# Substitutions in a nanobody against a histidine kinase

An arginine on a loop stood out at this site on a Pseudomonadota histidine kinase, a surface that also took in several strands and the face of a helix. The binder was a 117-residue nanobody. Every structure and outcome described here came from computational prediction, and no binding was measured.

Target sequence: MYVGDILRTNRAPAVTIGSSETVSIAANLMYASNVGALVVRNGSRSVDAAVIGMFSERDVVAVIAERGTGGLAAKVAQFISPRPLLSCNSQDALTDVERLMARHDIRHIPVIDNGRLVGVVSMRDIGFALEEAACAA

Starting nanobody: QLQLVESGGGLVQAGGSMRLSCAASGFSSITWSGWHRQAPGKQRELVAKIEGDRTDYDDSVKGRFTISRDNTKNTVYLQMNSLKVEDTAVYYCAALVEEEYAAELYWGQGTQVTVSS

Predicted complex (target, then binder):
Amino acid sequence: MYVGDILRTNRAPAVTIGSSETVSIAANLMYASNVGALVVRNGSRSVDAAVIGMFSERDVVAVIAERGTGGLAAKVAQFISPRPLLSCNSQDALTDVERLMARHDIRHIPVIDNGRLVGVVSMRDIGFALEEAACAA
Amino acid sequence: QLQLVESGGGLVQAGGSMRLSCAASGFSSITWSGWHRQAPGKQRELVAKIEGDRTDYDDSVKGRFTISRDNTKNTVYLQMNSLKVEDTAVYYCAALVEEEYAAELYWGQGTQVTVSS
């Protein structure tokens, strides 16, 4: 099974946010869009801006735990790893992506094909897909 | 050119009513539209959202505020009734605009609503 199989089943677009937006806005966007994570693009609004990371509900919790409610005013950029982006491709095997995500303790990963954002997968998405395939067999 | 333009704000007495408008232009597909507000010294918070026929409201405004959409004018409205002093804020129109694989949040410039006692 491949990442692309999940994307074809889940047709919702990846919800993005600019790295200059606040954590408060990120949380509101996740809530309003019913998503657990956002794809962070460098700078402000542009679909062509480089993807630089993910920002999740878990990250919001971490911000509040570390900085209190004052952390809600901080920019998302402050919480994006300076390390190279962890991403996957729609042709990657789900089991390989699951291992990558477990090794790096991440729950959401952007899917990038030929330099273009084409979706997001979560550990939950992978778990459901692998469970469904086992049941169908 | 992609734009969200708010109008309709101003001064109103407590207990009064006001309607905000948000005209959208240059957008090809909007997943949802909504209103946020930011009171002095506070963070911007979601007030109301409309997605298709579904509407959601912050608990503090339920029963008093109504979000609606006019598809022919590509305009979203916020009807605010029984206004309270604590509703005083800058109100921002927001839209989640969808491309093929991604959606991005866009903001209007904001309109001031002041509720006097």
């Amino acid at each position: 099974m491949y990442v692309g199989d999940i994307l074809r089943t889940n047709r919702a677009p990846a919800v993005t946010i600019g790295s200059s937006e606040t954590v408060s806005i990120a949380a509101n966007l996740m809530y309003a869009s019913n998503v657990g994570a956002l794809v962070v693009r460098n700078g402000s609004r542009s679909v062509d801006a480089a993807v630089i990371g993910m920002f999740s509900e878990r990250d919001v919790v971490a911000v509040i735990a570390e900085r209190g409610t004052g952390g809600l005013a901080a920019k998302v950029a402050q919480f994006i790893s300076p390390r190279p982006l962890l991403s996957c491709n729609s042709q990657d095997a789900l089991t390989d992506v699951e291992r990558l995500m477990a090794r790096h303790d991440i729950r959401h990963i952007p899917v990038i094909d030929n330099g273009r954002l084409v979706g997001v997968v979560s550990m939950r998405d992978i778990g459901f897909a692998l469970e469904e395939a086992a049941c169908a067999a | 050119q992609l734009q969200l333009v708010e109008s309709g704000g101003g001064l109103v007495q407590a207990g009064g009513s006001m309607r905000l408008s948000c005209a959208a232009s240059g957008f090809s597909s909007i997943t949802w539209s909504g209103w946020h507000r930011q009171a002095p010294g506070k963070q911007r918070e979601l007030v109301a959202k409309i997605e298709g026929d579904r509407t959601d409201y912050d608990d503090s405004v339920k029963g008093r505020f109504t979000i609606s959409r006019d598809n022919t004018k590509n305009t979203v409205y916020l009807q605010m009734n029984s206004l309270k002093v604590e509703d005083t804020a800058v109100y921002y129109c927001a839209a989640l605009v969808e491309e093929e694989y991604a959606a991005e949040l866009y903001w209007g410039q904001g309109t001031q609503v002041t509720v006097s006692s």

Numbering runs sequentially along each chain and follows no antibody scheme. In the starting model, nanobody CDR3 residues Y101 and A103 made backbone hydrogen bonds with the target strand spanning A14 to T16, while nanobody E104 lay against the target's loop arginine, R45. Nanobody W32 in CDR1, K49 in CDR2 and several framework residues met the target helix spanning S24 to S33. Each trial was built on, and compared with, the best design so far, called the incumbent.

## 1. L96Q

Nanobody L96, in CDR3, rested against target V15. With glutamine there, predicted affinity fell sharply, and the starting design remained the incumbent. The variant could not be placed on the target with confidence. A polar amide was probably a poor replacement for leucine beside a hydrophobic valine.

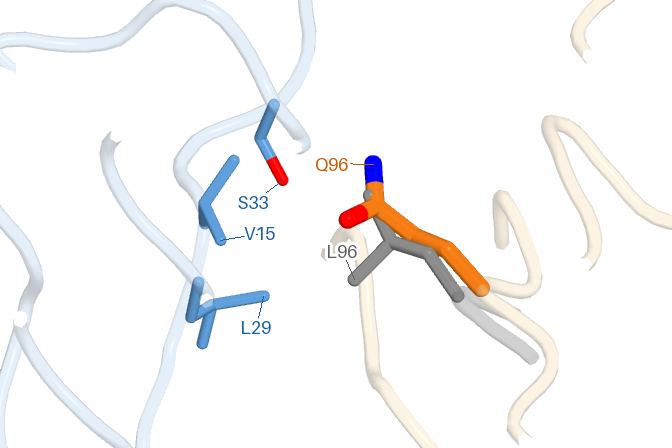
L96Q laid onto the earlier pose near target V15, L29 and S33, with the old side chain gray, the new one orange and target residues blue. In every panel, a dashed line is a polar contact in that particular model; a bond that most other predictions lack is treated as absent in the text.

## 2. Y106D

Y106, late in CDR3, only grazed target R45. Aspartate left predicted binding about the same and was not kept. It formed a salt bridge with target R45, but an exposed charge pair may gain little over its separate interactions with water.

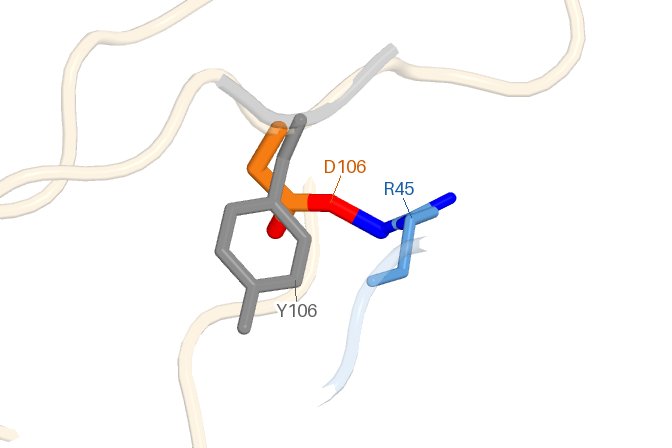
Y106D beside target R45.

## 3. Y101A

CDR3 residue Y101 hydrogen-bonded to target A14, backbone to backbone, and leaned on target R116 and V118. Trimming it to alanine was predicted to strengthen binding, and the variant became the incumbent. Alanine kept the backbone bond and the contact with target V118, losing that with R116. This suggested that the backbone did the useful work and the ring was an awkward fit.

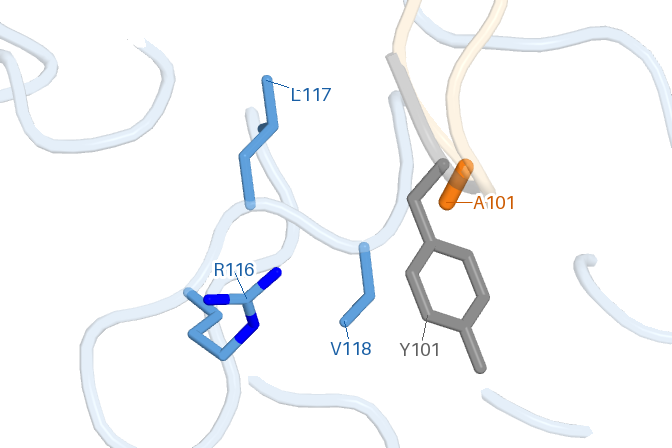
Y101A with target R116, L117 and V118.

## 4. A103V

A103 in CDR3 sat against target P13 and hydrogen-bonded through its backbone to target A14 and T16. Valine was computed to be strongly unfavorable, so alanine stayed. No reliable complex emerged. A side chain branching so close to the backbone may have crowded the pairing with the target strand.

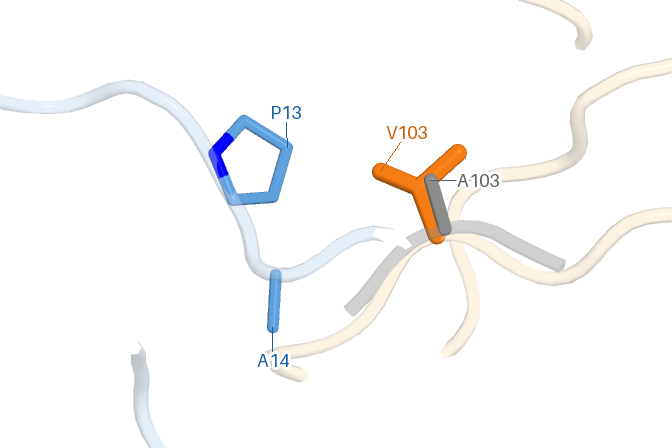
A103V with target P13 and A14.

## 5. E98Q

CDR3 residue E98 lay against target P13. Predicted affinity rose with glutamine, which was carried forward. The contact with the proline persisted, so contacts alone did not explain the gain. A neutral amide may have been easier to accommodate than a charge beside that nonpolar ring.

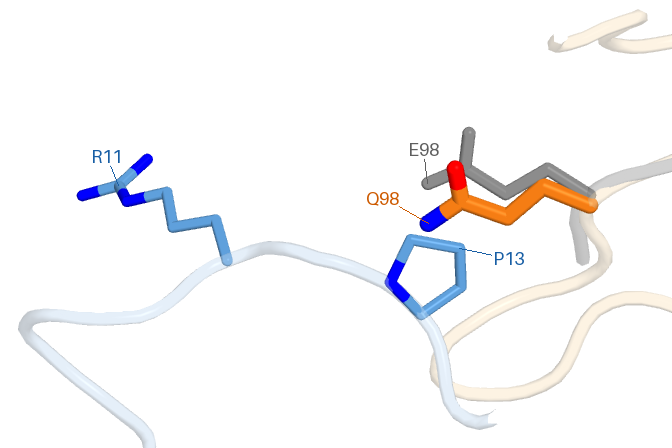
E98Q near target R11 and P13.

## 6. D56T/A101Y

D56 in CDR2 brushed target Y31, while A101 in CDR3 bonded to the backbone of target A14 and touched V118. Predicted binding was much weaker with this pair, and the incumbent stood.

Nanobody T56 had no stable target contact, and Y101 kept the contacts alanine had made. Elsewhere, nanobody Q43 reached target L72 and nanobody E99 reached target V47, so added contacts did not guarantee a gain. The result fitted the earlier preference for alanine at position 101, although D56T could have contributed.

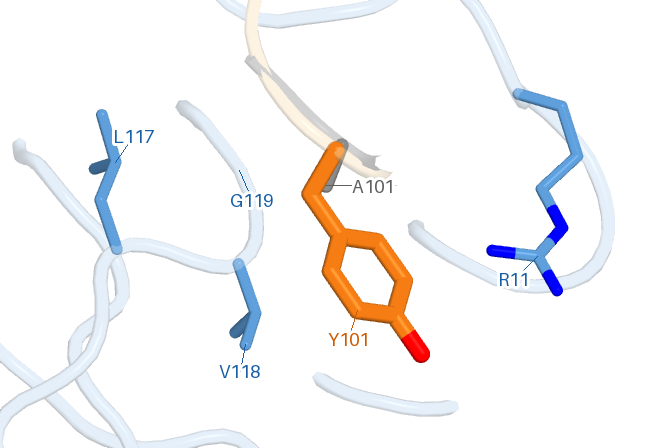
A101Y among target R11, L117, V118 and G119.

## 7. D56L/A101G/A103V/L105Y

Nanobody D56 lay at the fringe of target Y31. In CDR3, A101 and A103 paired with the target strand, and L105 touched target L29. Together the substitutions were expected to hurt binding badly, and none was kept. The model found no convincing arrangement of the chains. A103V had done the same alone and may have been sufficient here, leaving the other changes impossible to judge.

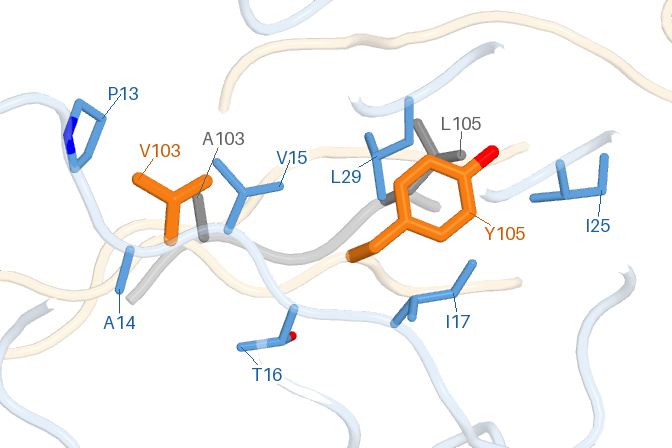
A103V and L105Y near target P13 to I17, I25 and L29.

## 8. Q98E/A101D

In CDR3, Q98 contacted target P13, and A101 contacted target A14 and V118. Making both acidic was predicted to weaken binding, so the incumbent was retained. The same contacts survived, including the backbone bond. Reversing the favorable E98Q probably accounted for some of the loss, and a charge beside target V118 may have added to it.

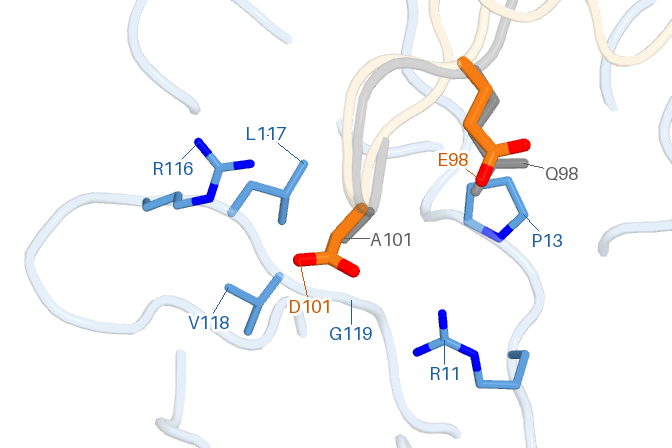
Q98E and A101D near target R11, P13, R116 and V118.

## 9. L96Y/A101L

Nanobody L96 met target V15, and nanobody A101 met target A14 and V118. Predicted affinity fell steeply when both CDR3 side chains were enlarged, and the pair was dropped. The variant's placement was too uncertain to assign contacts. Crowding at either position was plausible, but neither substitution was tested alone.

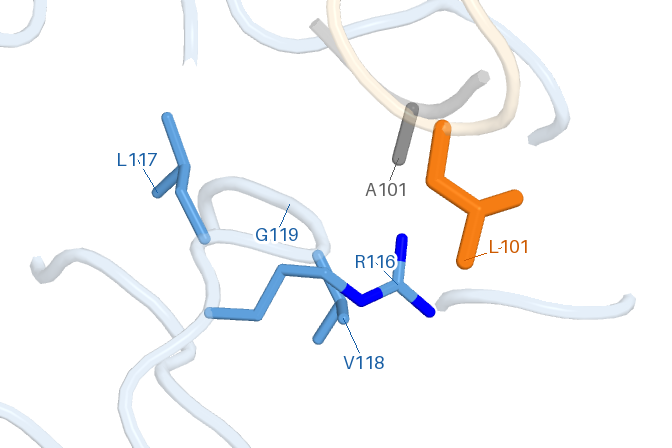
A101L beside target R116 to G119.

## 10. W32Y/D56L/A103P/E104A

W32 in CDR1 lay on target A32 and hydrogen-bonded to target S33, while nanobody D56 skimmed target Y31. In CDR3, A103 paired with the target strand and E104 touched target R45. The combination was computed to be highly unfavorable, leaving the incumbent in place.

No dependable binding geometry was found. Proline lacks a backbone amide hydrogen, so A103P could have broken the strand pairing, though its effect was not isolated.

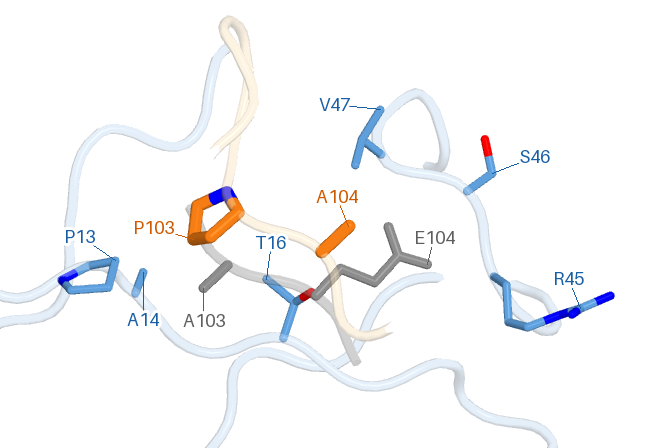
A103P and E104A laid onto the earlier pose near target P13, A14, T16 and R45.

## 11. A102M/E104F

CDR3 residue A102 made only glancing contact with target P13, A14, T16, R41 and L117. Nanobody E104 rested on target R45. Predicted binding was stronger with both replaced, and this design became the incumbent.

Methionine settled against target T16, R41, V47 and L117, and phenylalanine against target R41, R45 and S46. Nanobody E100 also gained contact with target V47. The flexible methionine may have filled spare room, while an aromatic ring can lie favorably along arginine side chains. Either or both could have produced the gain.

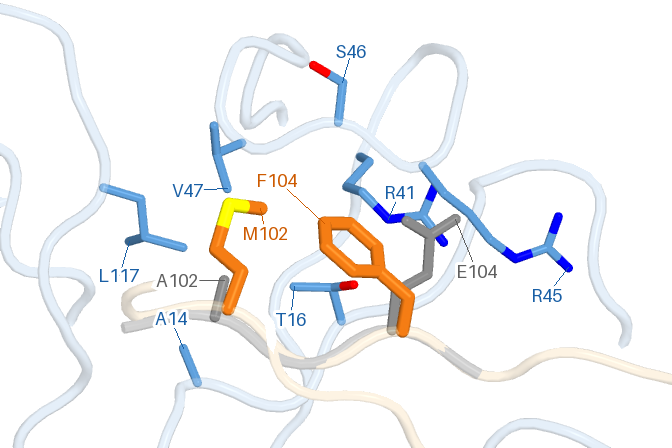
A102M and E104F among target T16, R41, R45, S46, V47 and L117.

## 12. E99D

E99 in CDR3 was just within reach of target V47. Shortening it to aspartate made little difference to predicted affinity, and glutamate stayed. Aspartate made firmer contact with the valine, but an acidic group presumably had little to gain from a hydrocarbon neighbor.

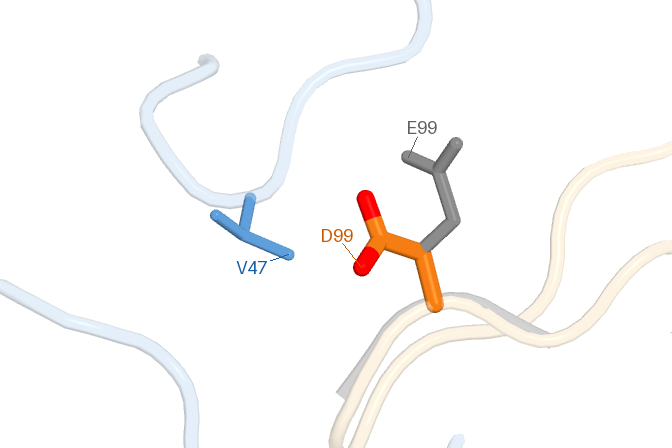
E99D beside target V47.

## 13. W32F/E51Y/M102P/A103L

Nanobody W32 engaged target A32 and S33, whereas E51 in CDR2 had no consistent partner. In CDR3, M102 lay among target T16, R41, V47 and L117, and A103 paired with the strand beside target P13. The set was predicted to weaken binding greatly and was discarded.

The complex could not be modelled with confidence. Leucine at position 103 may have crowded the strand, as suspected for valine. Proline's rigidity and phenylalanine's lack of a side-chain hydrogen-bond donor were also possible causes.

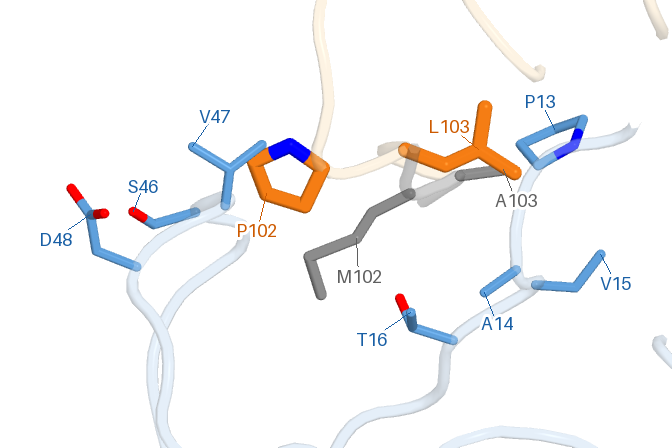
M102P and A103L laid onto the earlier pose near target P13 to T16 and S46 to D48.

## 14. D56V/Y106E

In this incumbent, D56 in CDR2 made no lasting target contact, and Y106 in CDR3 lay against target R45. Predicted affinity fell far below the incumbent's, and neither substitution was kept.

Neither new residue held a target contact. Nanobody E100 also lost target V47, nanobody M102 lost target R41, and the backbone of nanobody L105 lost a hydrogen bond to target R45. Since Y106D had been neutral earlier, the tyrosine may have mattered more in the altered loop, glutamate may have fitted worse than aspartate, or D56V may have been responsible.

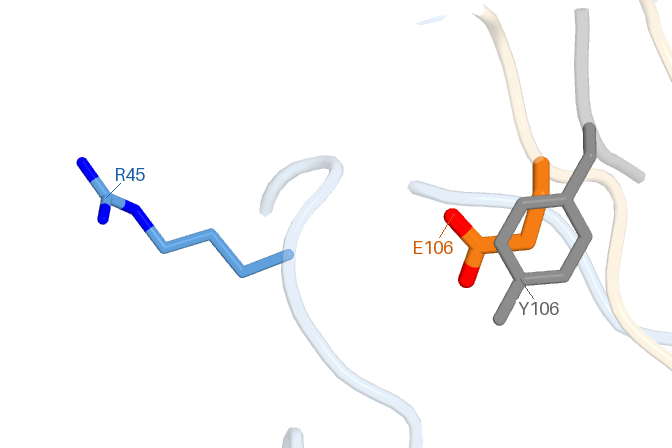
Y106E beside target R45.

## 15. M102V

M102 in CDR3 touched target T16, R41, V47 and L117. Valine was computed to be roughly neutral, so methionine remained. The shorter side chain kept target V47 and L117, and nanobody E99 gained contact with target V47. Reaching those hydrophobic residues may have been enough at this position.

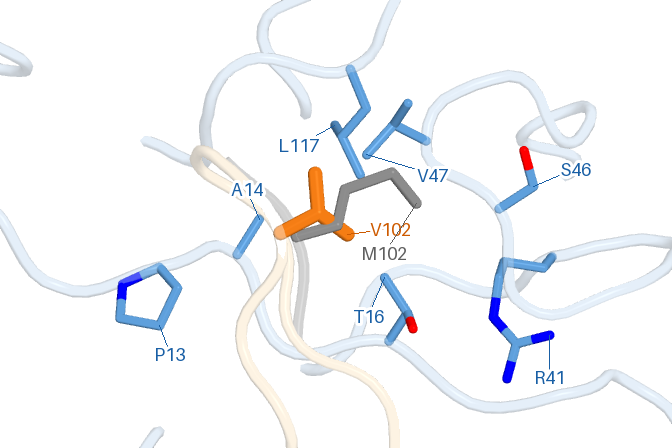
M102V among target T16, R41, V47 and L117.

## 16. S29F/T31L/D53G/E100D

S29 and T31 in CDR1 and D53 in CDR2 had no persistent target contacts. E100 in CDR3 touched target V47 and formed a salt bridge with target R116. The combination was expected to help binding and became the incumbent.

Nanobody F29 and G53 still lacked steady partners, and L31 only grazed target P13. Nanobody D100 kept target V47 but lost the salt bridge. These contacts did not explain the improvement, and no single substitution could be credited.

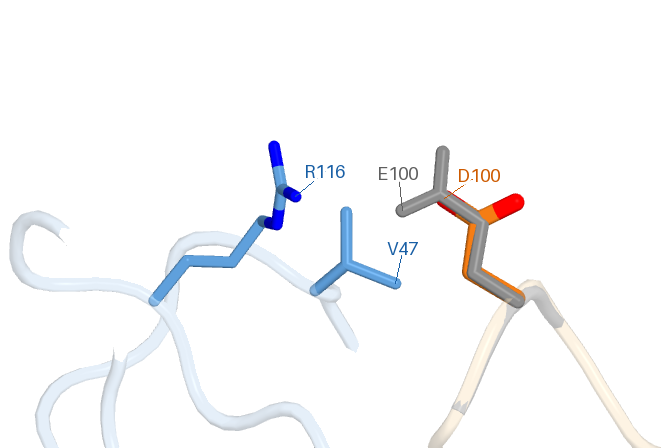
E100D with target V47 and R116.

## The final design

The design from trial 16 was the best overall, with predicted binding far stronger than at the start. It carried S29F/T31L/D53G/E98Q/E100D/Y101A/A102M/E104F, and its interface was modelled with confidence.

Final nanobody: QLQLVESGGGLVQAGGSMRLSCAASGFSFILWSGWHRQAPGKQRELVAKIEGGRTDYDDSVKGRFTISRDNTKNTVYLQMNSLKVEDTAVYYCAALVQEDAMAFLYWGQGTQVTVSS

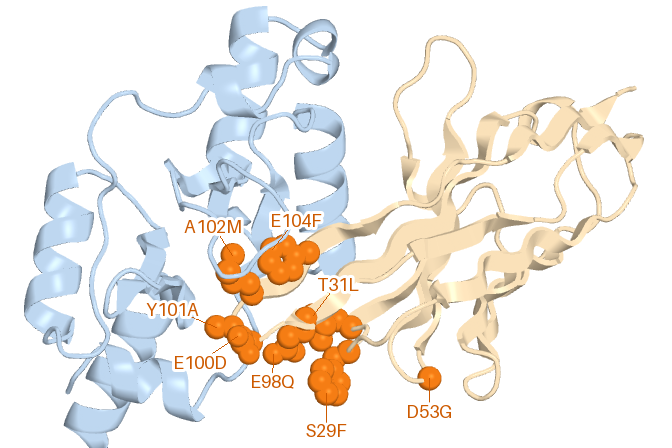
The final complex, with the target pale blue, the nanobody pale orange and side chains that differ from the start as orange spheres.

## What this target wants from a binder

The predictions favored a CDR3 whose backbone paired with target A14 and T16, with alanine at nanobody positions 101 and 103. Nearby, they favored leucine at 96 against target V15, and glutamine over glutamate at 98 against target P13. Methionine at 102 and phenylalanine at 104 were favorable as a pair, placing nonpolar side chains against target V47, L117, R41 and R45. Valine served about as well at 102.

Nanobody W32, Q43, R44, L46, K49, L105 and W107 covered the target helix through nonpolar contacts and hydrogen bonds. None was varied alone, so their preferences remained open.

The predictions argued most directly against a polar glutamine at nanobody position 96, added bulk at 103 and tyrosine at 101. Prolines in CDR3 and replacements of nanobody D56 appeared only in unfavorable combinations, which made them suspect without establishing a cause. Salt bridges were a poor guide to predicted affinity: gaining one with target R45 changed little, and the best design had lost the one with target R116.